How can one binder cover greasy helical side chains while also satisfying the charged groups beside them? That is the problem posed by this site on a cytochrome c domain-containing protein from Alphaproteobacteria. The binder is a nanobody, numbered sequentially along its chain. All structures here are modeled, so every binding effect is a prediction rather than a measurement.

Target: MFLSIIILPQVIKADDLFDLGKKIFLEKGNCTTCHTLNDANSYGNVGPNLDEIKPDIARILLAVTNGIGVMPSYEGELSKSEIIAVATYVAQITN

Starting nanobody: QVQLVESGGGLVQSGDSLRLSCTASGRIDDFLSVGWYRQAPGKRRELVADIILETLIIYADSVKGRFTISRDNTKDTVYLQMNSLKPEDTAVYYCNALTEENPEQYWGKGTQVTVSS

Computed backbone of the complex, before any changes:
């Protein structure tokens, strides 16, 4: 007799944003291509070194959402929850 | 399913003020974020102001000091007070909400703001 295990979807809470944000930074956001961030073993030099500029979360959210300069907008590419997650991660690890 | 209804748009002159309202069909204290985007003709939609995790308030640089976002949880309504309006503020303004449980974005239909010189 096979037991069927029904796995209900988990509620994603705000405190999980850090871990999701790191995953987005490394993978879906592909942020390592352009940015230095030591926690992520990221050494890109096309964009700013995030460890040096230590951006607050508001600046990160605006830059990822609206774009800035040569950095494209990720609105429509990342979901809003993913944008909030990556901004949370970068802000927490740099400040 | 969350529904968002914007109101308060209109035609005004440069220097005027407007207040936009966005009323949600659900409780806004259950949202991860609630805020305002805008889209001008021929441009992509941009974030204007946002309230995230109830306490983090964000403004685009172009509106900082002129626009104020606020919320009234008893009315499930978010406001955008727009002062010192400029022609470049002309756009359709959209309310956006991100739910906390099973996070999904919801958009209003938008309200037109037109600022003449």
């Amino acid at each position: 007799m096979f037991l069927s295990i029904i796995i209900l979807p988990q509620v994603i809470k705000a405190d999980d944003l850090f871990d999701l944000g790191k995953k987005i930074f490394l993978e879906k956001g592909n942020c390592t291509t352009c940015h230095t961030l030591n926690d992520a073993n990221s050494y890109g030099n096309v964009g700013p070194n995030l460890d040096e500029i230590k951006p607050d979360i508001a600046r990160i959210l605006l830059a990822v959402t609206n774009g800035i300069g040569v950095m494209p907008s990720y609105e429509g590419e990342l979901s809003k929850s993913e944008i909030i997650a990556v901004a949370t991660y970068v802000a927490q690890i740099t400040n | 399913q969350v529904q968002l209804v914007e109101s308060g748009g209109g035609l005004v002159q440069s220097g005027d003020s407007l207040r936009l309202s966005c009323t949600a069909s659900g409780r806004i204290d259950d949202f991860l974020s609630v805020g305002w985007y805008r889209q001008a003709p021929g441009k992509r939609r941009e974030l204007v102001a946002d309230i995230i995790l109830e306490t983090l308030i964000i403004y685009a640089d172009s509106v900082k000091g002129r626009f104020t976002i606020s919320r009234d949880n008893t009315k499930d309504t978010v406001y955008l007070q727009m002062n010192s309006l400029k022609p470049e503020d002309t756009a359709v303004y959209y309310c956006n909400a991100l739910t906390e449980e099973n996070p999904e974005q919801y958009w209003g239909k938008g309200t037109q703001v037109t600022v003449s010189s």

Initially, the binder's CDR2 loop rests on the target's Ile57, Ala58, Leu61 and Leu62. Binder Asp50 and Asp61 form salt bridges with target Lys80 and Arg59, respectively. Each variant is built from, and compared with, the best design so far, the incumbent.

## Variant 1

What does Ile58→Phe + Asn102→Met do?

Prediction: Computed binding goes down sharply. Binder Ile58 packs against target Ala58, Leu61 and Leu62, while Asn102 grazes target Pro9 and Gln10. A ring may crowd that helix, but the variant has no reliable pose to check.

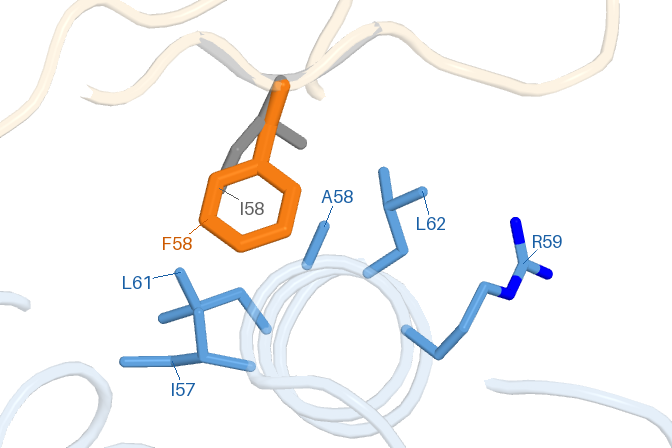
Ile58→Phe overlaid on the earlier pose near target Ala58, Leu61 and Leu62, with the old side chain gray, the new orange and target residues blue. These views use one predicted model apiece and draw its polar contacts as dashes; the text counts only contacts that most of the models share.

## Variant 2

How does Ile58→Leu + Leu98→Gln fare?

Prediction: This is a much poorer predicted binder, with no dependable placement. Leucine shifts the branch point at 58, and glutamine adds polarity where binder Leu98 lies against target Lys80 and Ser81. Either could disturb packing.

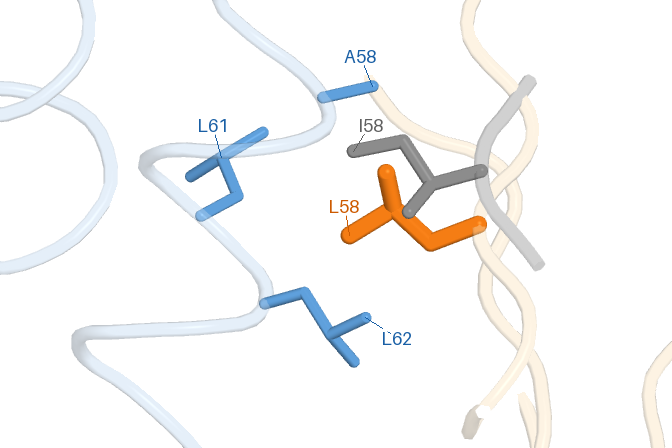
Ile58→Leu beside target Ala58, Leu61 and Leu62.

## Variant 3

What follows from Asp50→Arg + Pro103→Gln?

Prediction: The pair is computed to be highly unfavorable, and the pose becomes uncertain. Arginine puts a positive charge where the binder pairs with target Lys80, suggesting repulsion. The proline that contacts target Ile12 also goes.

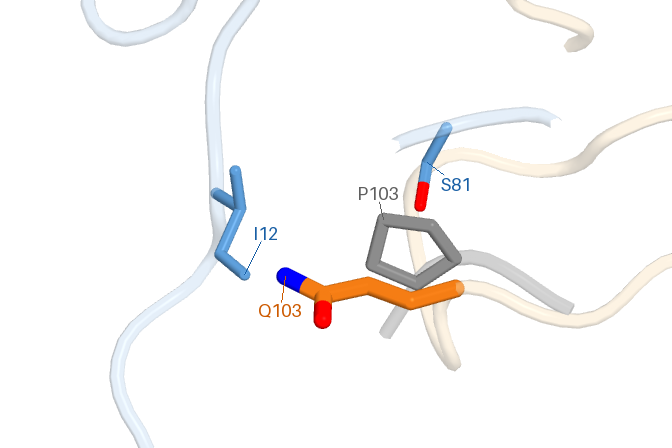
Pro103→Gln overlaid on the earlier pose, near target Ile12 and Ser81.

## Variant 4

What about Leu32→Phe + Ile58→Thr?

Prediction: A far weaker binder is expected, and no convincing complex emerges. Binder Leu32 only brushes target Ile84. Threonine keeps isoleucine's branching but brings a hydroxyl to a nonpolar patch, a possible cost.

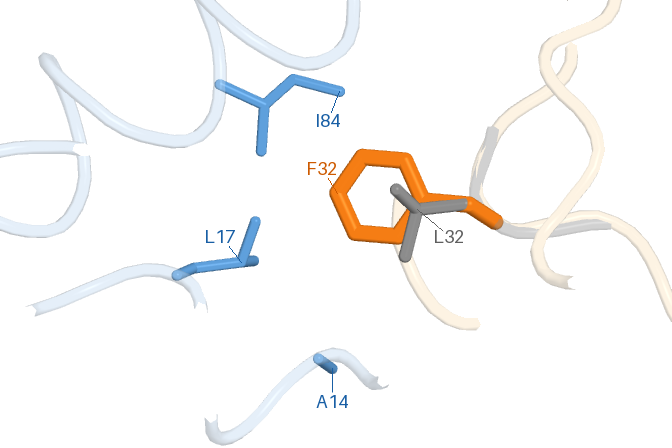
Leu32→Phe overlaid on the earlier pose, near target Ala14, Leu17 and Ile84.

## Variant 5

How does Val34→Ile + Ile52→Val compare?

Prediction: Computed binding goes up, making this the incumbent. Binder Val52 keeps target Leu61 and adds Ile84, which binder Leu53 now also packs against. Binder Asn96 loses its hydrogen bond to target Lys80. The smaller valine may let CDR2 settle closer, though residue 34, without steady target contact before or after, could contribute indirectly.

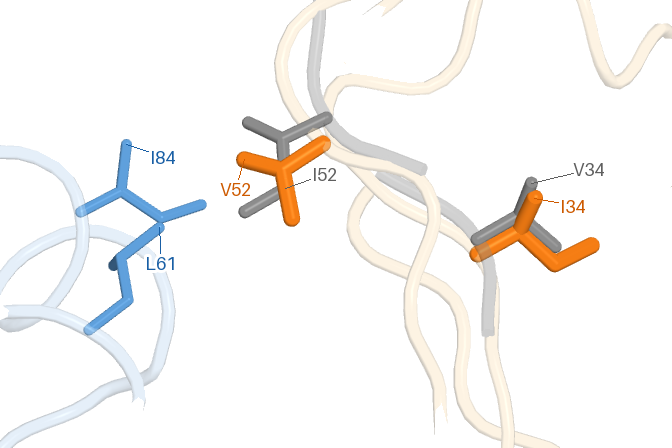
Ile52→Val + Val34→Ile, with target Leu61 and Ile84.

## Variant 6

What comes of Leu53→Gln + Leu56→Ile?

Prediction: The pair is predicted to be harmless but no improvement, so the incumbent stays. Binder residue 53 trades packing on target Ile84 for a glancing contact with Leu17, while residue 56 keeps target Ile57 and adds Ala58. Loss and gain may cancel.

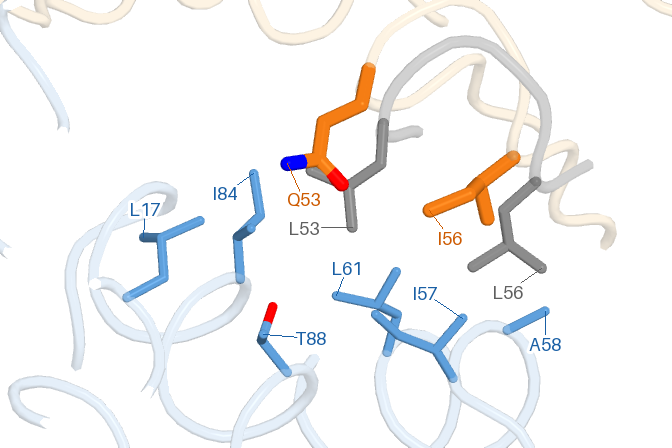
Leu56→Ile + Leu53→Gln, with target Leu17, Ile57, Ala58 and Ile84.

## Variant 7

Where does Glu100→Ser + Gln105→Tyr lead?

Prediction: It is predicted to be very harmful. In the incumbent, Glu100 leans on target Val11 and Gln105 on target Lys80. Serine shortens one side chain and tyrosine enlarges the other, but without a trustworthy pose the cause stays open.

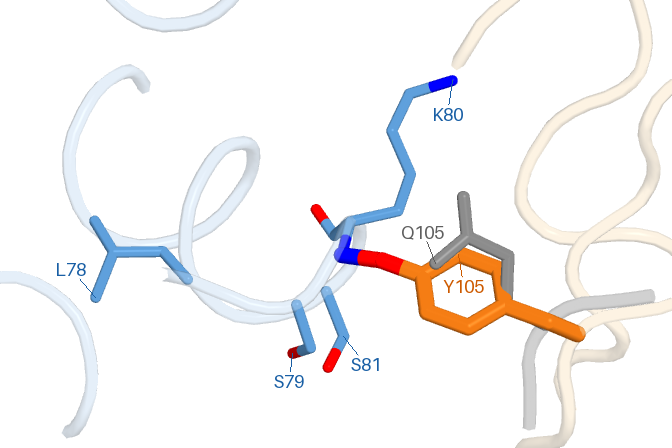
Gln105→Tyr near target Ser79, Lys80 and Ser81.

## Variant 8

What is the effect of Ser33→Ile + Asp50→Glu?

Prediction: Computed binding drops steeply, leaving no credible pose. Both original binder residues bond with target Lys80. Isoleucine cannot replace serine's hydrogen bond, and glutamate keeps the charge but reaches farther, so charge alone seems insufficient to preserve this arrangement.

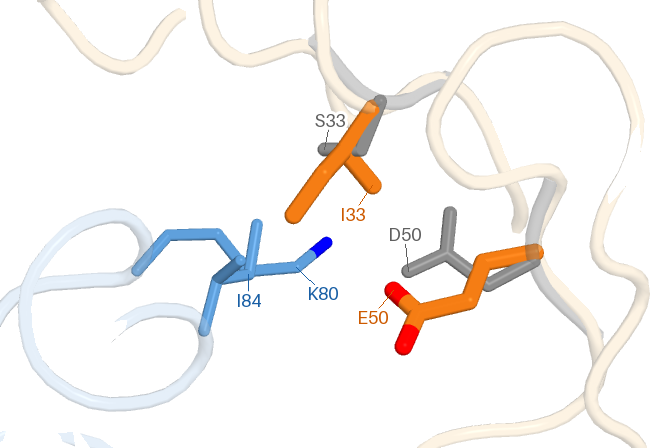
Ser33→Ile + Asp50→Glu overlaid on the earlier pose, with target Lys80 and Ile84.

## Variant 9

How does Ile58→Val + Glu100→Leu turn out?

Prediction: This is a better predicted binder and becomes the incumbent. Binder Val58 keeps target Ala58 but releases Leu61. Leu100 skims target Ile12, whereas glutamate packed on Val11, and binder Leu53 loosens from target Ile84. These thinner contacts do not explain the gain.

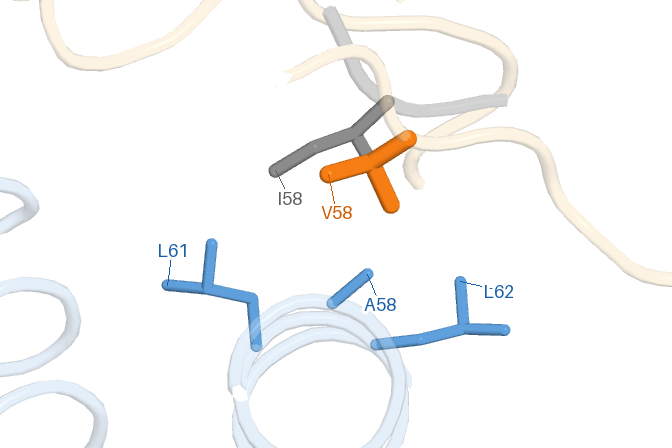
Ile58→Val beside target Ala58, Leu61 and Leu62.

## Variant 10

What happens with Asp50→Ile + Val58→Thr?

Prediction: The variant is expected to be a much weaker binder, with its placement unresolved. Isoleucine cannot form the salt bridge to target Lys80, and threonine brings polarity beside target Ala58. Both are plausible costs.

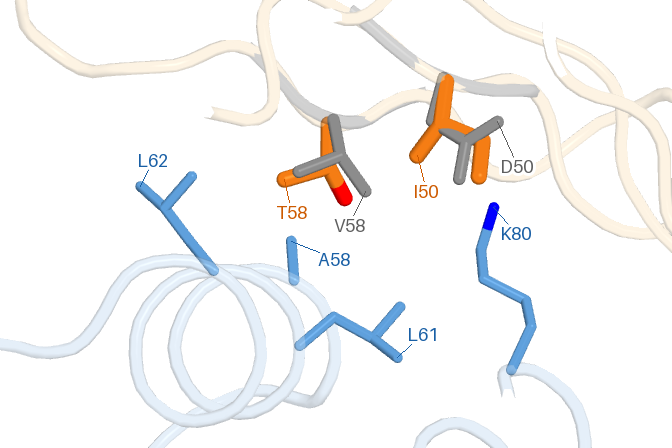
Asp50→Ile + Val58→Thr overlaid on the earlier pose, with target Ala58, Leu61 and Lys80.

## Variant 11

What does Leu98→Phe + Glu104→Pro bring?

Prediction: These mutations are computed to be strongly unfavorable and yield no reliable complex. Phenylalanine may fit poorly in leucine's place against target Lys80 and Ser81. Binder Glu104 has no lasting target contact, but proline could distort CDR3.

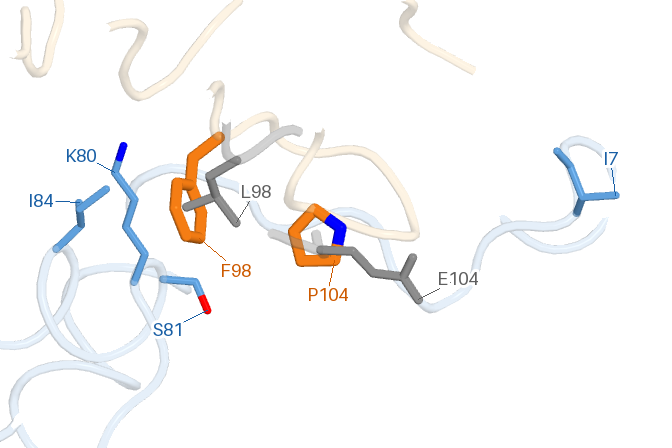
Leu98→Phe + Glu104→Pro, with target Lys80, Ser81 and Ile84.

## Variant 12

How does Asn102→Trp + Pro103→Tyr perform?

Prediction: Computed binding falls a long way. Binder Trp102 loses asparagine's light touch on target Pro9 and Gln10, and Tyr103 leaves target Ile12 for Leu17 and Ser81. The bulky rings may draw CDR3 away from the target's N-terminal loop.

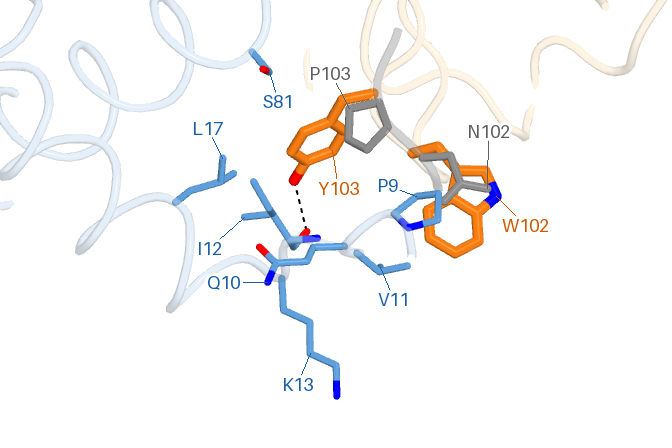
Pro103→Tyr + Asn102→Trp, with target Pro9, Gln10, Ile12, Leu17 and Ser81.

## Variant 13

What results from Val58→Ala + Tyr59→Ala?

Prediction: It is a poorer predicted binder. The binder's new Ala58 contacts target Ala58 and Leu62, and residue 59 still just grazes Leu62. Binder Leu47 gains target Leu61 and Leu62, and Leu100 settles on target Ile12, but Val52 loses Leu61. The added contacts may not repay the lost side-chain volume.

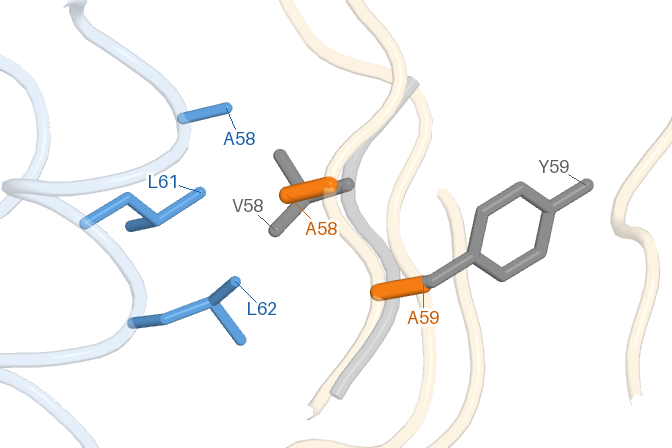
Val58→Ala + Tyr59→Ala, with target Ala58, Leu61 and Leu62.

## Variant 14

How about Leu32→Trp + Leu100→Val?

Prediction: The combination is predicted to be severely harmful. Binder Leu32 packs on target Ile84 in the incumbent, whereas Trp32 also reaches Leu61, Lys80 and Ile83. Val100 loses leucine's faint contact with target Ile12. The pose changes, so the ring may be displacing the binder.

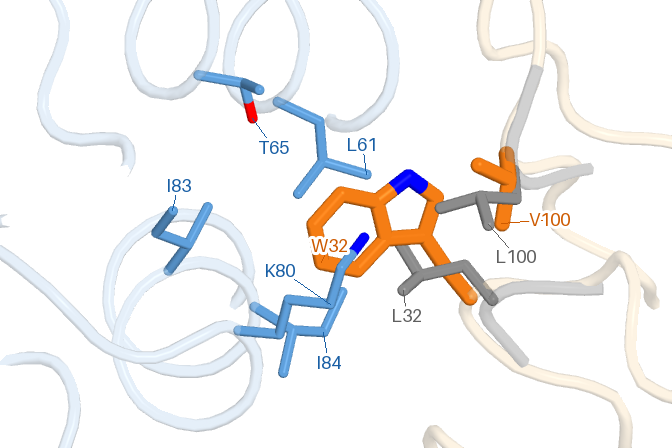
Leu32→Trp + Leu100→Val, with the old binder overlaid on the new pose near target Leu61, Lys80, Ile83 and Ile84.

## Variant 15

What does Leu53→Phe + Gln105→Glu do?

Prediction: A stronger binder is expected, and it takes over as incumbent. Binder Phe53 packs against target Leu17 and Ile84, which leucine only skimmed. Glu105 still rests on target Lys80 and adds a hydrogen bond to its backbone. Either gain could outweigh binder Ser33 losing its bond to Lys80 and Val52 leaving target Leu61.

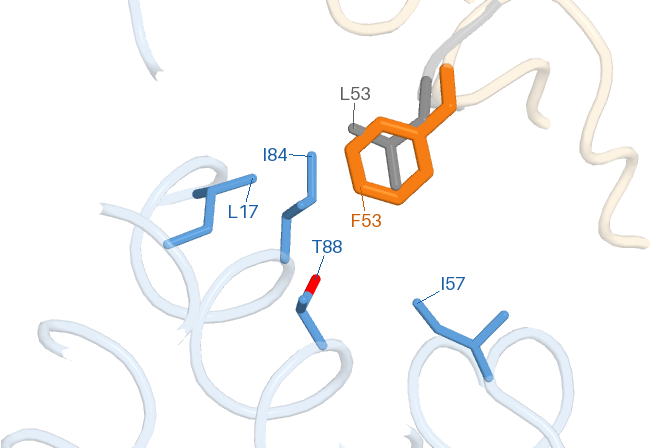
Leu53→Phe among target Leu17, Ile57, Ile84 and Thr88.

## Variant 16

How does Asn102→Thr + Pro103→Leu fare?

Prediction: Computed binding is essentially unchanged, and the incumbent remains. Binder Asn102 by now packs on target Pro9 and hydrogen-bonds to the Gln10 backbone, and threonine keeps neither interaction. Leu103 exchanges target Ile12 for Ser81. These loop contacts therefore appear replaceable.

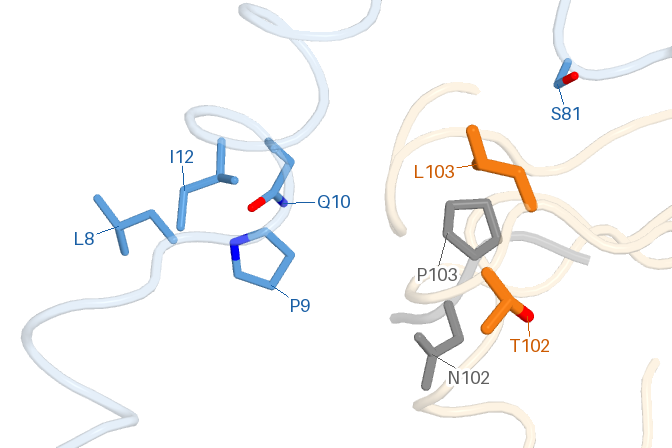
Pro103→Leu + Asn102→Thr, with target Pro9, Gln10, Ile12 and Ser81.

## Variant 17

What follows from Asp50→Gly + Leu100→Tyr?

Prediction: This is a far poorer predicted binder, lacking a dependable pose. Glycine removes the carboxylate paired with target Lys80, the likelier cost, since binder Leu100 only brushes target Gln10, Val11 and Ile12. Crowding by tyrosine remains possible.

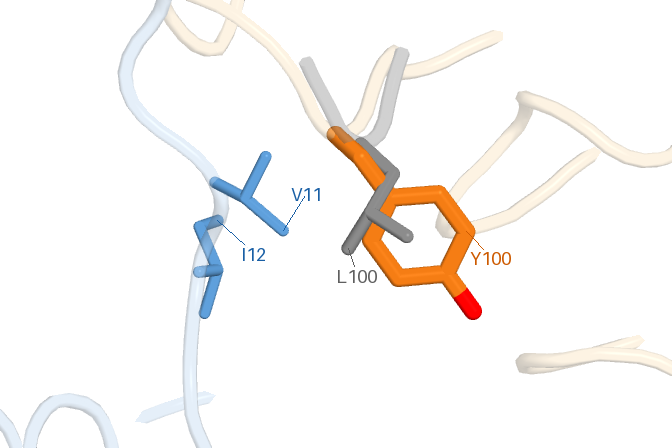
Leu100→Tyr overlaid on the earlier pose, near target Val11 and Ile12.

## What this target wants

The best design is variant 15, carrying Val34→Ile + Ile52→Val + Leu53→Phe + Ile58→Val + Glu100→Leu + Gln105→Glu. It is a much better predicted binder than the start, with a confidently modeled interface.

Final nanobody: QVQLVESGGGLVQSGDSLRLSCTASGRIDDFLSIGWYRQAPGKRRELVADIVFETLIVYADSVKGRFTISRDNTKDTVYLQMNSLKPEDTAVYYCNALTLENPEEYWGKGTQVTVSS

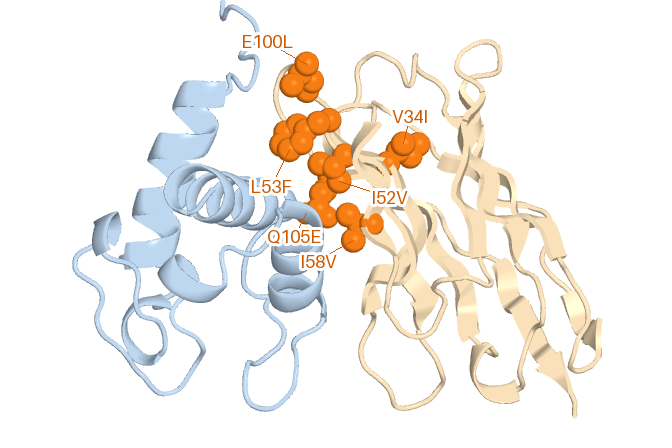
The final complex, with the target pale blue, the binder pale orange and the mutated side chains as orange spheres.

Because mutations come in pairs, preferences at single positions are inferences. The predictions favor surrounding target Lys80 with binder Asp50 for a salt bridge, Tyr37 and Glu105 for hydrogen bonds, and Leu98 for packing.

On the nonpolar helices, they favor compact valines at binder 52 and 58, against target Ile84 and Ala58, and an aromatic ring at 53, against Leu17 and Ile84. Binder Leu32 also meets Ile84, and Leu56 covers target Ile57. The unmutated framework adds salt bridges from Arg45 to target Glu75 and Asp61 to target Arg59, plus Leu47 against target Thr65.

The predictions argue against replacing binder Asp50 or Leu98, against threonine at 58, and against large rings at 32 or at 102 and 103 together. Extra contacts alone do not ensure better computed binding, and side chains that fit the existing pose seem the safer choice.